Biochemist: The target is a carrier domain-containing protein from Orrella dioscoreae: MPASAADTTTLTSVLQEEIAAALGVPHAALQEPDTRTLRERGLTSLQAIRVQYRVEERSGVQLGLADLLDASDLPALAQRLAGAPTPALPLQE

The starting antibody Fv is: VH: QVQLVQSGAEVKKPGASVKVSCKAFGYTFTINAMHWVRQAPGQGLEWVGWINPLLELFRYAQKFQGRVTMTRDTSISTAYMELSRLRSDDTAVYYCARSNPLLGGPFESWGQGTMVTVSS VL: DIQMTQSPSSVSASVGDRVTIACQASQYIRENLNWYQQRPGKAPQLLIYKASSLQSGVPSRFSGSGSGTDFTLTINSLQPEDFATYYCQQNFRSPRTFGGGTKLEIK

This is the structural model for those sequences.
Amino acid sequence: MPASAADTTTLTSVLQEEIAAALGVPHAALQEPDTRTLRERGLTSLQAIRVQYRVEERSGVQLGLADLLDASDLPALAQRLAGAPTPALPLQE
Amino acid sequence: QVQLVQSGAEVKKPGASVKVSCKAFGYTFTINAMHWVRQAPGQGLEWVGWINPLLELFRYAQKFQGRVTMTRDTSISTAYMELSRLRSDDTAVYYCARSNPLLGGPFESWGQGTMVTVSS
Amino acid sequence: DIQMTQSPSSVSASVGDRVTIACQASQYIRENLNWYQQRPGKAPQLLIYKASSLQSGVPSRFSGSGSGTDFTLTINSLQPEDFATYYCQQNFRSPRTFGGGTKLEIK
Repeated sequence: MPASAADTTTLTSVLQEEIAAALGVPHAALQEPDTRTLRERGLTSLQAIRVQYRVEERSGVQLGLADLLDASDLPALAQRLAGAPTPALPLQE
Repeated sequence: QVQLVQSGAEVKKPGASVKVSCKAFGYTFTINAMHWVRQAPGQGLEWVGWINPLLELFRYAQKFQGRVTMTRDTSISTAYMELSRLRSDDTAVYYCARSNPLLGGPFESWGQGTMVTVSS
Repeated sequence: DIQMTQSPSSVSASVGDRVTIACQASQYIRENLNWYQQRPGKAPQLLIYKASSLQSGVPSRFSGSGSGTDFTLTINSLQPEDFATYYCQQNFRSPRTFGGGTKLEIK
């Protein structure tokens, strides 16, 4: 699934859904700009592990726990997981 | 320490199924997925898939979709891999291996392997 | 699927030698590369994870380097117990894939 701009958009959505579910917040809250890391937003290590496995089950991409917990920009995280060396903003739909 | 002990060698005919078990010792609450990897005689390693026994999540390599099922029985700390519609090129040693997500997912512990021979 | 290409497929060396084994990924995998040692008739054992981190209990004569697509395992001052087959493995995405292996033989 990953490795292209379309795959990055899909992976961003998967991350937003799974993190929102783990934090118990609306999906829209993960689409807004935020400078805090997910750790700072209250994502615990146990929640991060659950997100890791659910993301891998859905997308096939292994999500690093430190990468997840220290992330503040989910599109950039998705880009790194898709194999791009530099994070990029999501392309328009 | 964690020890993974697998069931004994199996000899099967083409078209049959095999179910290999992997019992974990030293297991407590764990977030570690169990992976299955096979090795045909004289050949390299091939990943089959993973199951997270606590979360009941799994993913299989596309090559095995429709033929492999990974399950577990948490009451006896045992993971299983069942492979159906066996053919001669399924002859291999099948390993279970625990990944460590805190280290980025390497296969930190391995079972001793189970030889599955498929011959007519 | 990410293909992992190991070279050489075999190498002959003497105790005390330095040996270098290369592993190349068909796609960018960051540093998500592990190395395993497999002695004949035994299960593989983890040596190195995340390209360069030594697993607990692994002698310091083993080292790993690389990122992106090109990775190297180096064994300094080869010992008799190091004669085995070595595999690289990516865990960047499913399916996990292994290199073809490098058999290290005594010269």

Every structure and outcome here comes from prediction, not from measurement.

Numbering each chain sequentially, what does heavy-chain P101E with light-chain R96G do?

Structural biologist: Predicted affinity decreases. Light-chain Arg96 forms a salt bridge with the target's Glu56, which glycine cannot supply, while heavy-chain position 101 only grazes the target either way. The pose shifts, and heavy-chain Trp50 also loses its hold on Glu56. Abandoning that carboxylate probably hurts, so the starting design remains the current lead.

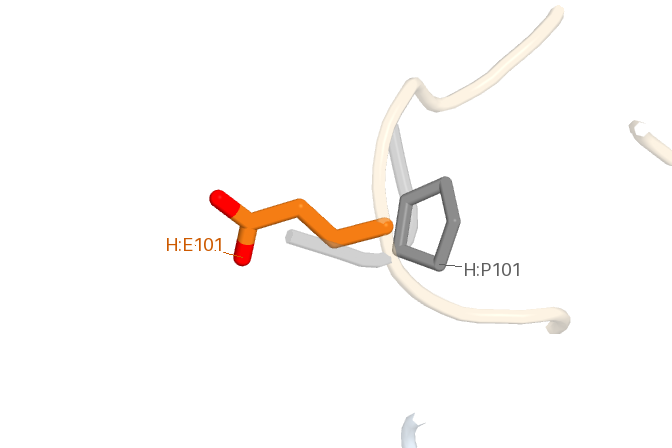
Heavy-chain P101E, with the old binder overlaid on the new pose, the old side chain gray and the new orange; target residues, elsewhere blue, are too distant to draw. Each close-up shows one of several predicted models, with close polar atoms joined by dashes; some don't hold up in repeat predictions, and the text doesn't count them.

Biochemist: What about heavy-chain L55E?

Structural biologist: Computed binding goes up. Leucine rests against the target's Arg50 and Tyr53, whereas glutamate forms a salt bridge with its Arg54. An acid seems to suit this basic stretch of helix, and the variant becomes the current lead.

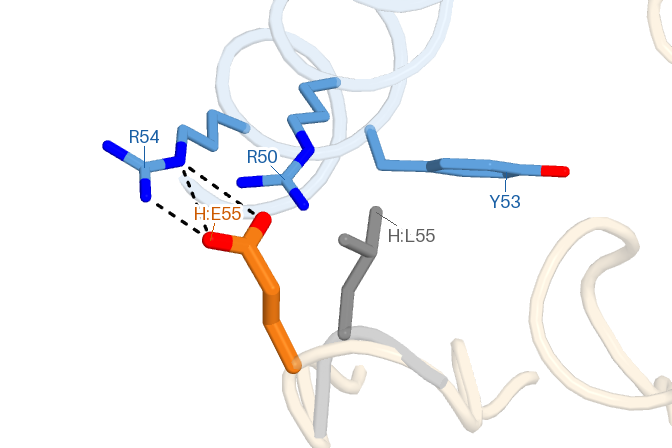
Heavy-chain L55E with target Arg50, Tyr53 and Arg54.

Biochemist: And heavy-chain L57R with light-chain R93L?

Structural biologist: This variant comes out far behind in the prediction. Heavy-chain Leu57 lies across the target's Tyr53, Arg54 and Glu57. Arginine pairs with Glu57 but leaves Tyr53 and puts positive charge beside Arg54, a plausible penalty. Light-chain position 93 touches target Val61 with either side chain, though that replacement may contribute too.

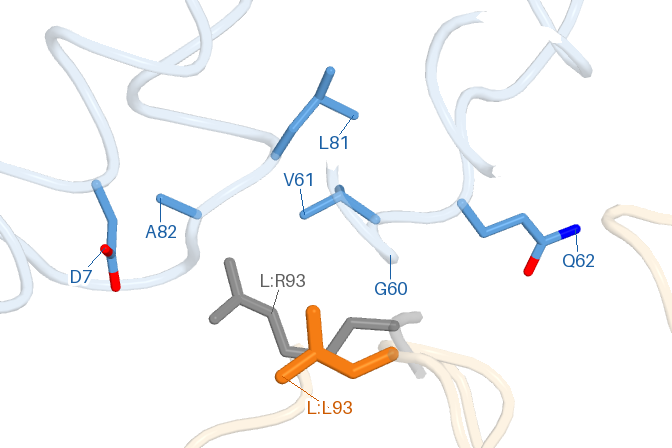
Light-chain R93L with target Val61, Leu81 and Ala82.

Biochemist: How does heavy-chain W50F fare?

Structural biologist: It is predicted to impair binding. Tryptophan contacts the target's Tyr53, Glu56 and Glu57 and hydrogen-bonds to Glu56. Phenylalanine, smaller and lacking a donor, keeps only the packing against Glu56, suggesting that the indole's breadth and polarity are useful.

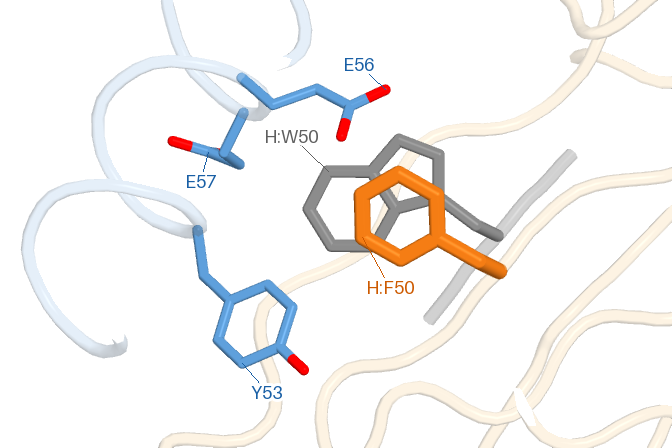
Heavy-chain W50F with target Tyr53, Glu56 and Glu57.

Biochemist: What happens with heavy-chain S99D and light-chain F92L?

Structural biologist: Predicted affinity increases, and both replacements carry forward. Heavy-chain Ser99 has no stable contact, but aspartate touches and hydrogen-bonds to target Tyr53, which heavy-chain Pro101 now also meets. Light-chain Leu92 keeps the backbone hydrogen bond to target Gln62 while giving up phenylalanine's contacts with target Leu81 and Gly83. Engaging Tyr53 may explain the gain, but neither replacement is isolated.

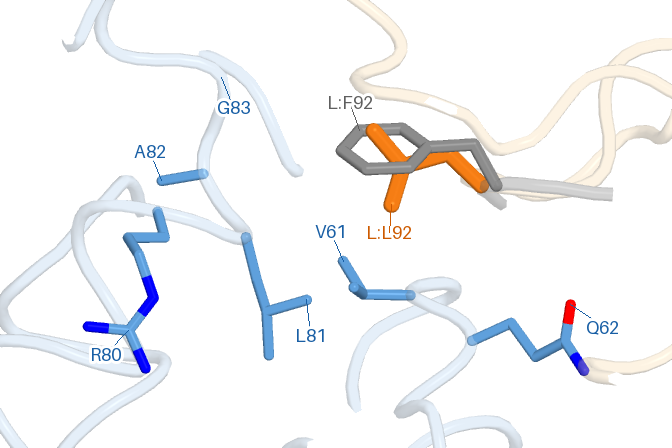
Light-chain F92L with target Gln62, Leu81 and Gly83.

Biochemist: And heavy-chain D99L with light-chain R30Q?

Structural biologist: Computed binding drops sharply. Heavy-chain Leu99 loses the aspartate's hold on target Tyr53, and heavy-chain Pro101 slips off that ring too. Light-chain Gln30 trades a salt bridge with target Asp67 for hydrogen bonds to target Arg80. I suspect the losses at Tyr53, although this pair cannot establish that.

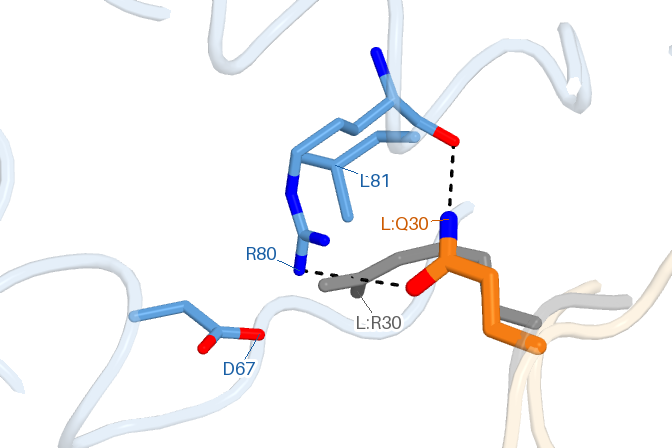
Light-chain R30Q with target Asp67, Arg80 and Leu81.

Biochemist: What do light-chain Y28H and R30I do together?

Structural biologist: Predicted affinity hardly moves, so the current lead stays. Histidine loses the tyrosine's contact with target Gly83. Isoleucine gives up the bridge to target Asp67 but also removes a like charge near target Arg80. Those effects may cancel, or simply matter little.

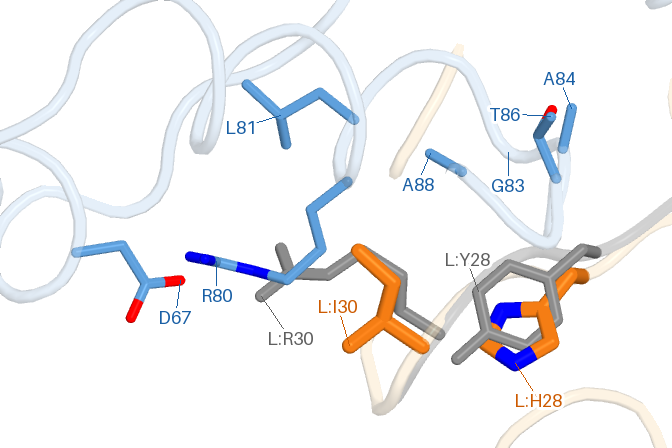
Light-chain Y28H and R30I with target Asp67, Arg80, Leu81 and Gly83.

Biochemist: How about heavy-chain G105Y with light-chain N32H?

Structural biologist: That variant is less likely to bind, by the model. Glycine only brushes target Gln62, while tyrosine presses against the target's Gln52, Tyr53 and Gln62. Light-chain position 32 barely reaches Gln62 either way. Meanwhile, heavy-chain Arg59 and Pro101 lose packing against target Glu57 and Leu65, respectively, so the added bulk may disturb the fit elsewhere.

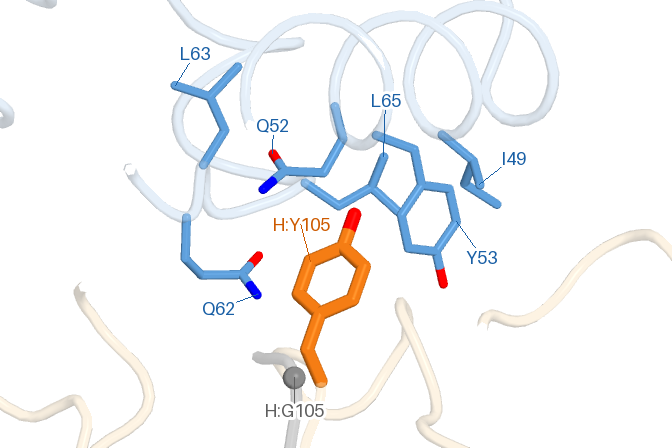
Heavy-chain G105Y with target Gln52, Tyr53 and Gln62.

Biochemist: And heavy-chain P101F plus G105N?

Structural biologist: The prediction is about level, and neither is kept. Phenylalanine retains proline's contacts with target Ile49 and Tyr53 but loses Leu65. Asparagine hydrogen-bonds to target Gln52 and Gln62, and light-chain Arg96 gains a bond to Gln62 as well. The added bonds bring no net benefit, possibly because the replacements offset each other.

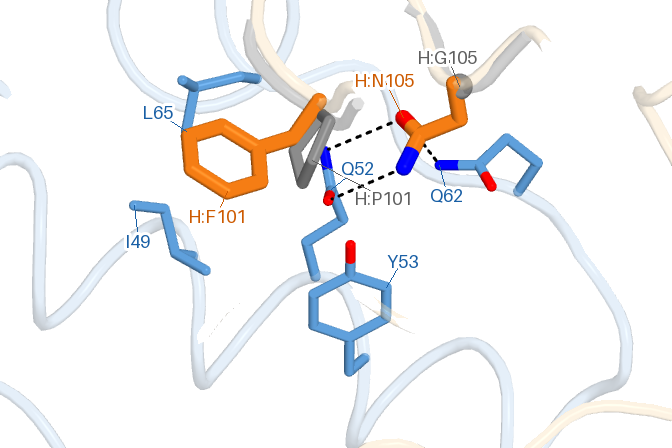
Heavy-chain P101F and G105N with target Ile49, Gln52, Tyr53, Gln62 and Leu65.

Biochemist: What about heavy-chain P101L plus G104Q?

Structural biologist: Predicted affinity falls steeply. In the current lead, the proline sits against target Ile49, Tyr53 and Leu65, and the glycine's backbone hydrogen-bonds to target Gln62. The variant cannot be placed reliably, so its contacts are unknown. Proline and glycine both have unusual backbone preferences, and replacing them may reshape CDR-H3.

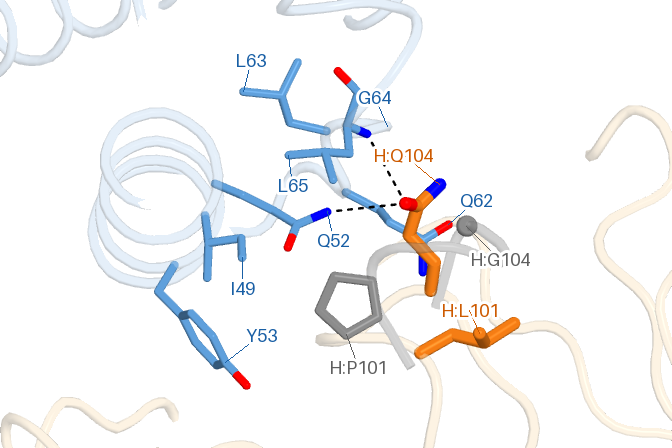
Heavy-chain P101L and G104Q with target Ile49, Tyr53, Gln62 and Leu65.

Biochemist: How does heavy-chain L57R do alongside light-chain E31K?

Structural biologist: Computed binding goes down. Light-chain position 31 has no lasting contact in either form. Heavy-chain Arg57 again bridges to target Glu57, sacrifices leucine's packing and sits near target Arg54. Heavy-chain Trp50 and Arg59 also lose hydrogen bonds to target Glu56. Both variants carrying L57R fall behind, which casts suspicion on it without isolating it.

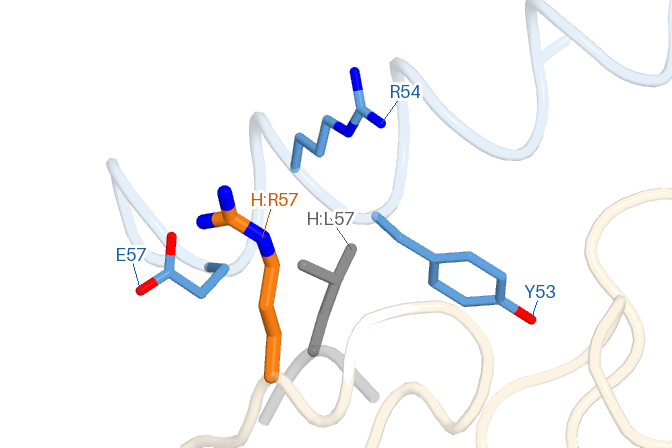
Heavy-chain L57R with target Tyr53, Arg54 and Glu57.

Biochemist: And heavy-chain R59S with light-chain S94E?

Structural biologist: The pair is predicted to impair binding severely. Heavy-chain Arg59 hydrogen-bonds to the target backbone at Glu56 and Glu57, light-chain Ser94 does so at Gly60, and both nestle against that glycine. No dependable pose emerges for the variant. Perhaps serine is too short to reach, or glutamate is unwelcome near the target's acids.

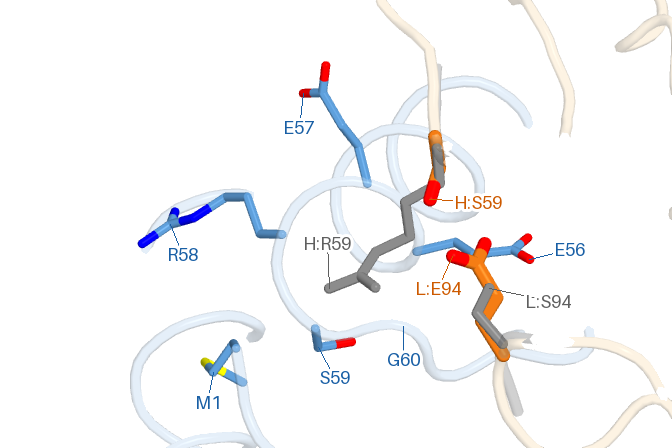
Heavy-chain R59S and light-chain S94E, overlaid on the earlier pose, with target Glu56, Glu57 and Gly60.

Biochemist: What does light-chain N32Y do?

Structural biologist: Computed binding is essentially unchanged, and the current lead stands. Where asparagine skims target Gln62, tyrosine lies against the target's Gln62, Gly64 and Leu81, hydrogen-bonding to its Asp67 and Gly64 backbone. However, heavy-chain Pro101 loses target Leu65, and light-chain Arg93 loses its bond to the Leu81 backbone, which may offset the gains.

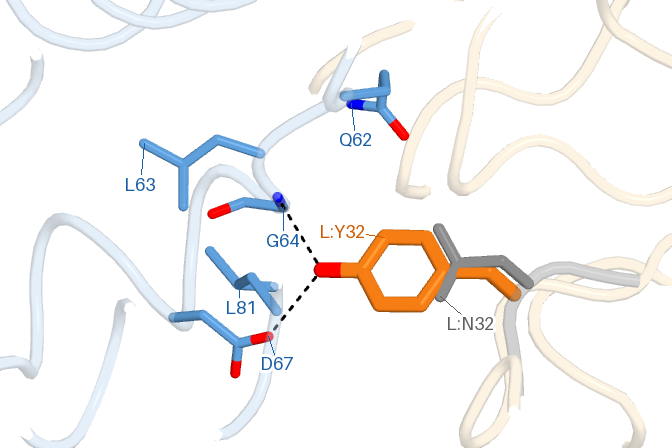
Light-chain N32Y with target Gln62, Gly64, Asp67 and Leu81.

Biochemist: How about heavy-chain N52F plus G105N?

Structural biologist: This variant comes out ahead in the prediction and becomes the current lead. Heavy-chain Asn52 touches only target Tyr53, whereas phenylalanine also reaches target Ile49 and Arg50. Heavy-chain Asn105 turns glycine's faint contact into hydrogen bonds with target Gln52, Tyr53 and Gln62, although heavy-chain Arg59 loses some contact. Enclosing Tyr53 more fully may help, but credit belongs to the pair, especially as G105N brings no gain alongside P101F.

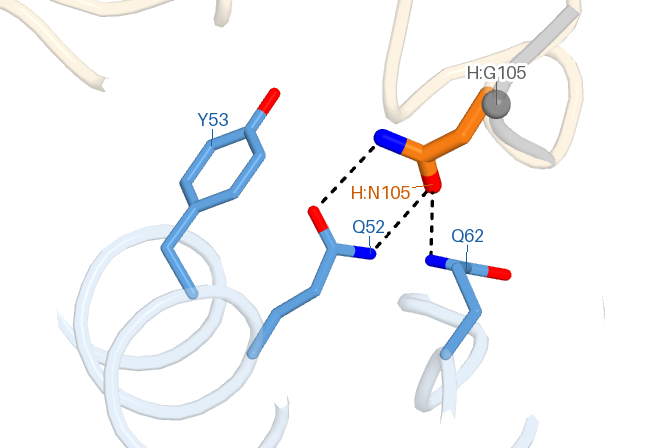
Heavy-chain G105N with target Gln52, Tyr53 and Gln62.

Biochemist: And light-chain R30S?

Structural biologist: Predicted affinity stays about the same, so arginine remains. Serine has no steady contact, shedding both the bridge to target Asp67 and the like charge near target Arg80. That tolerance suggests heavy-chain D99L is the main culprit in its earlier pairing with light-chain R30Q.

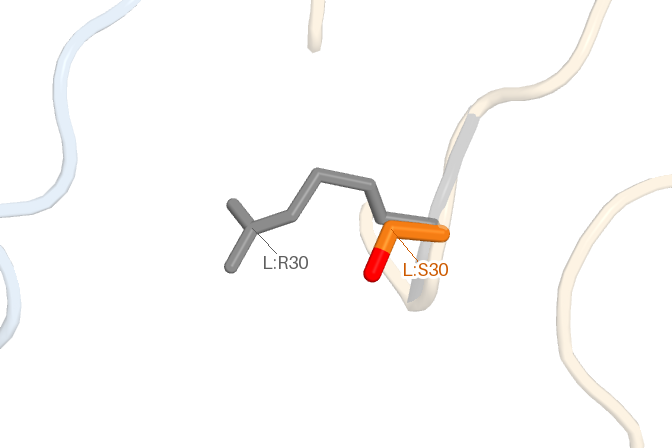
Light-chain R30S, with the old binder overlaid on the new pose and no target residue near enough to draw.

Biochemist: Which design is best overall?

Structural biologist: The one carrying heavy-chain N52F, L55E, S99D and G105N with light-chain F92L. It comes out far ahead of the start in the prediction, with a confidently modelled interface: VH: QVQLVQSGAEVKKPGASVKVSCKAFGYTFTINAMHWVRQAPGQGLEWVGWIFPLEELFRYAQKFQGRVTMTRDTSISTAYMELSRLRSDDTAVYYCARDNPLLGNPFESWGQGTMVTVSS VL: DIQMTQSPSSVSASVGDRVTIACQASQYIRENLNWYQQRPGKAPQLLIYKASSLQSGVPSRFSGSGSGTDFTLTINSLQPEDFATYYCQQNLRSPRTFGGGTKLEIK

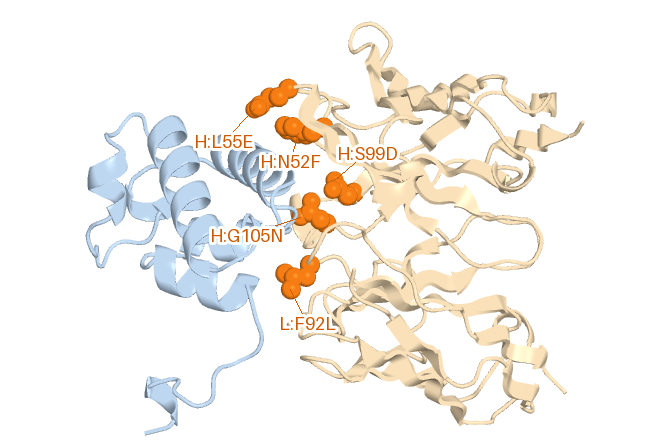
The final complex, with the target pale blue, the binder pale orange and side chains that differ from the start as orange spheres.

Biochemist: What does this target want from a binder?

Structural biologist: The predictions favor surrounding its Tyr53 with heavy-chain residues: tryptophan at 50, phenylalanine at 52, leucine at 57, and compact hydrogen-bonding side chains such as Asp99 and Asn105. They also favor an acid at heavy-chain 55, facing target Arg50 and Arg54. Of these, only positions 50 and 55 are supported by single replacements.

Paired replacements suggest keeping light-chain Arg96 against target Glu56, and heavy-chain Arg59 and light-chain Ser94 beside target Gly60. Light-chain position 30 appears tolerant. The predictions argue against arginine at heavy-chain 57, against replacing heavy-chain Pro101 and Gly104 together, and possibly against a bulky ring at heavy-chain 105.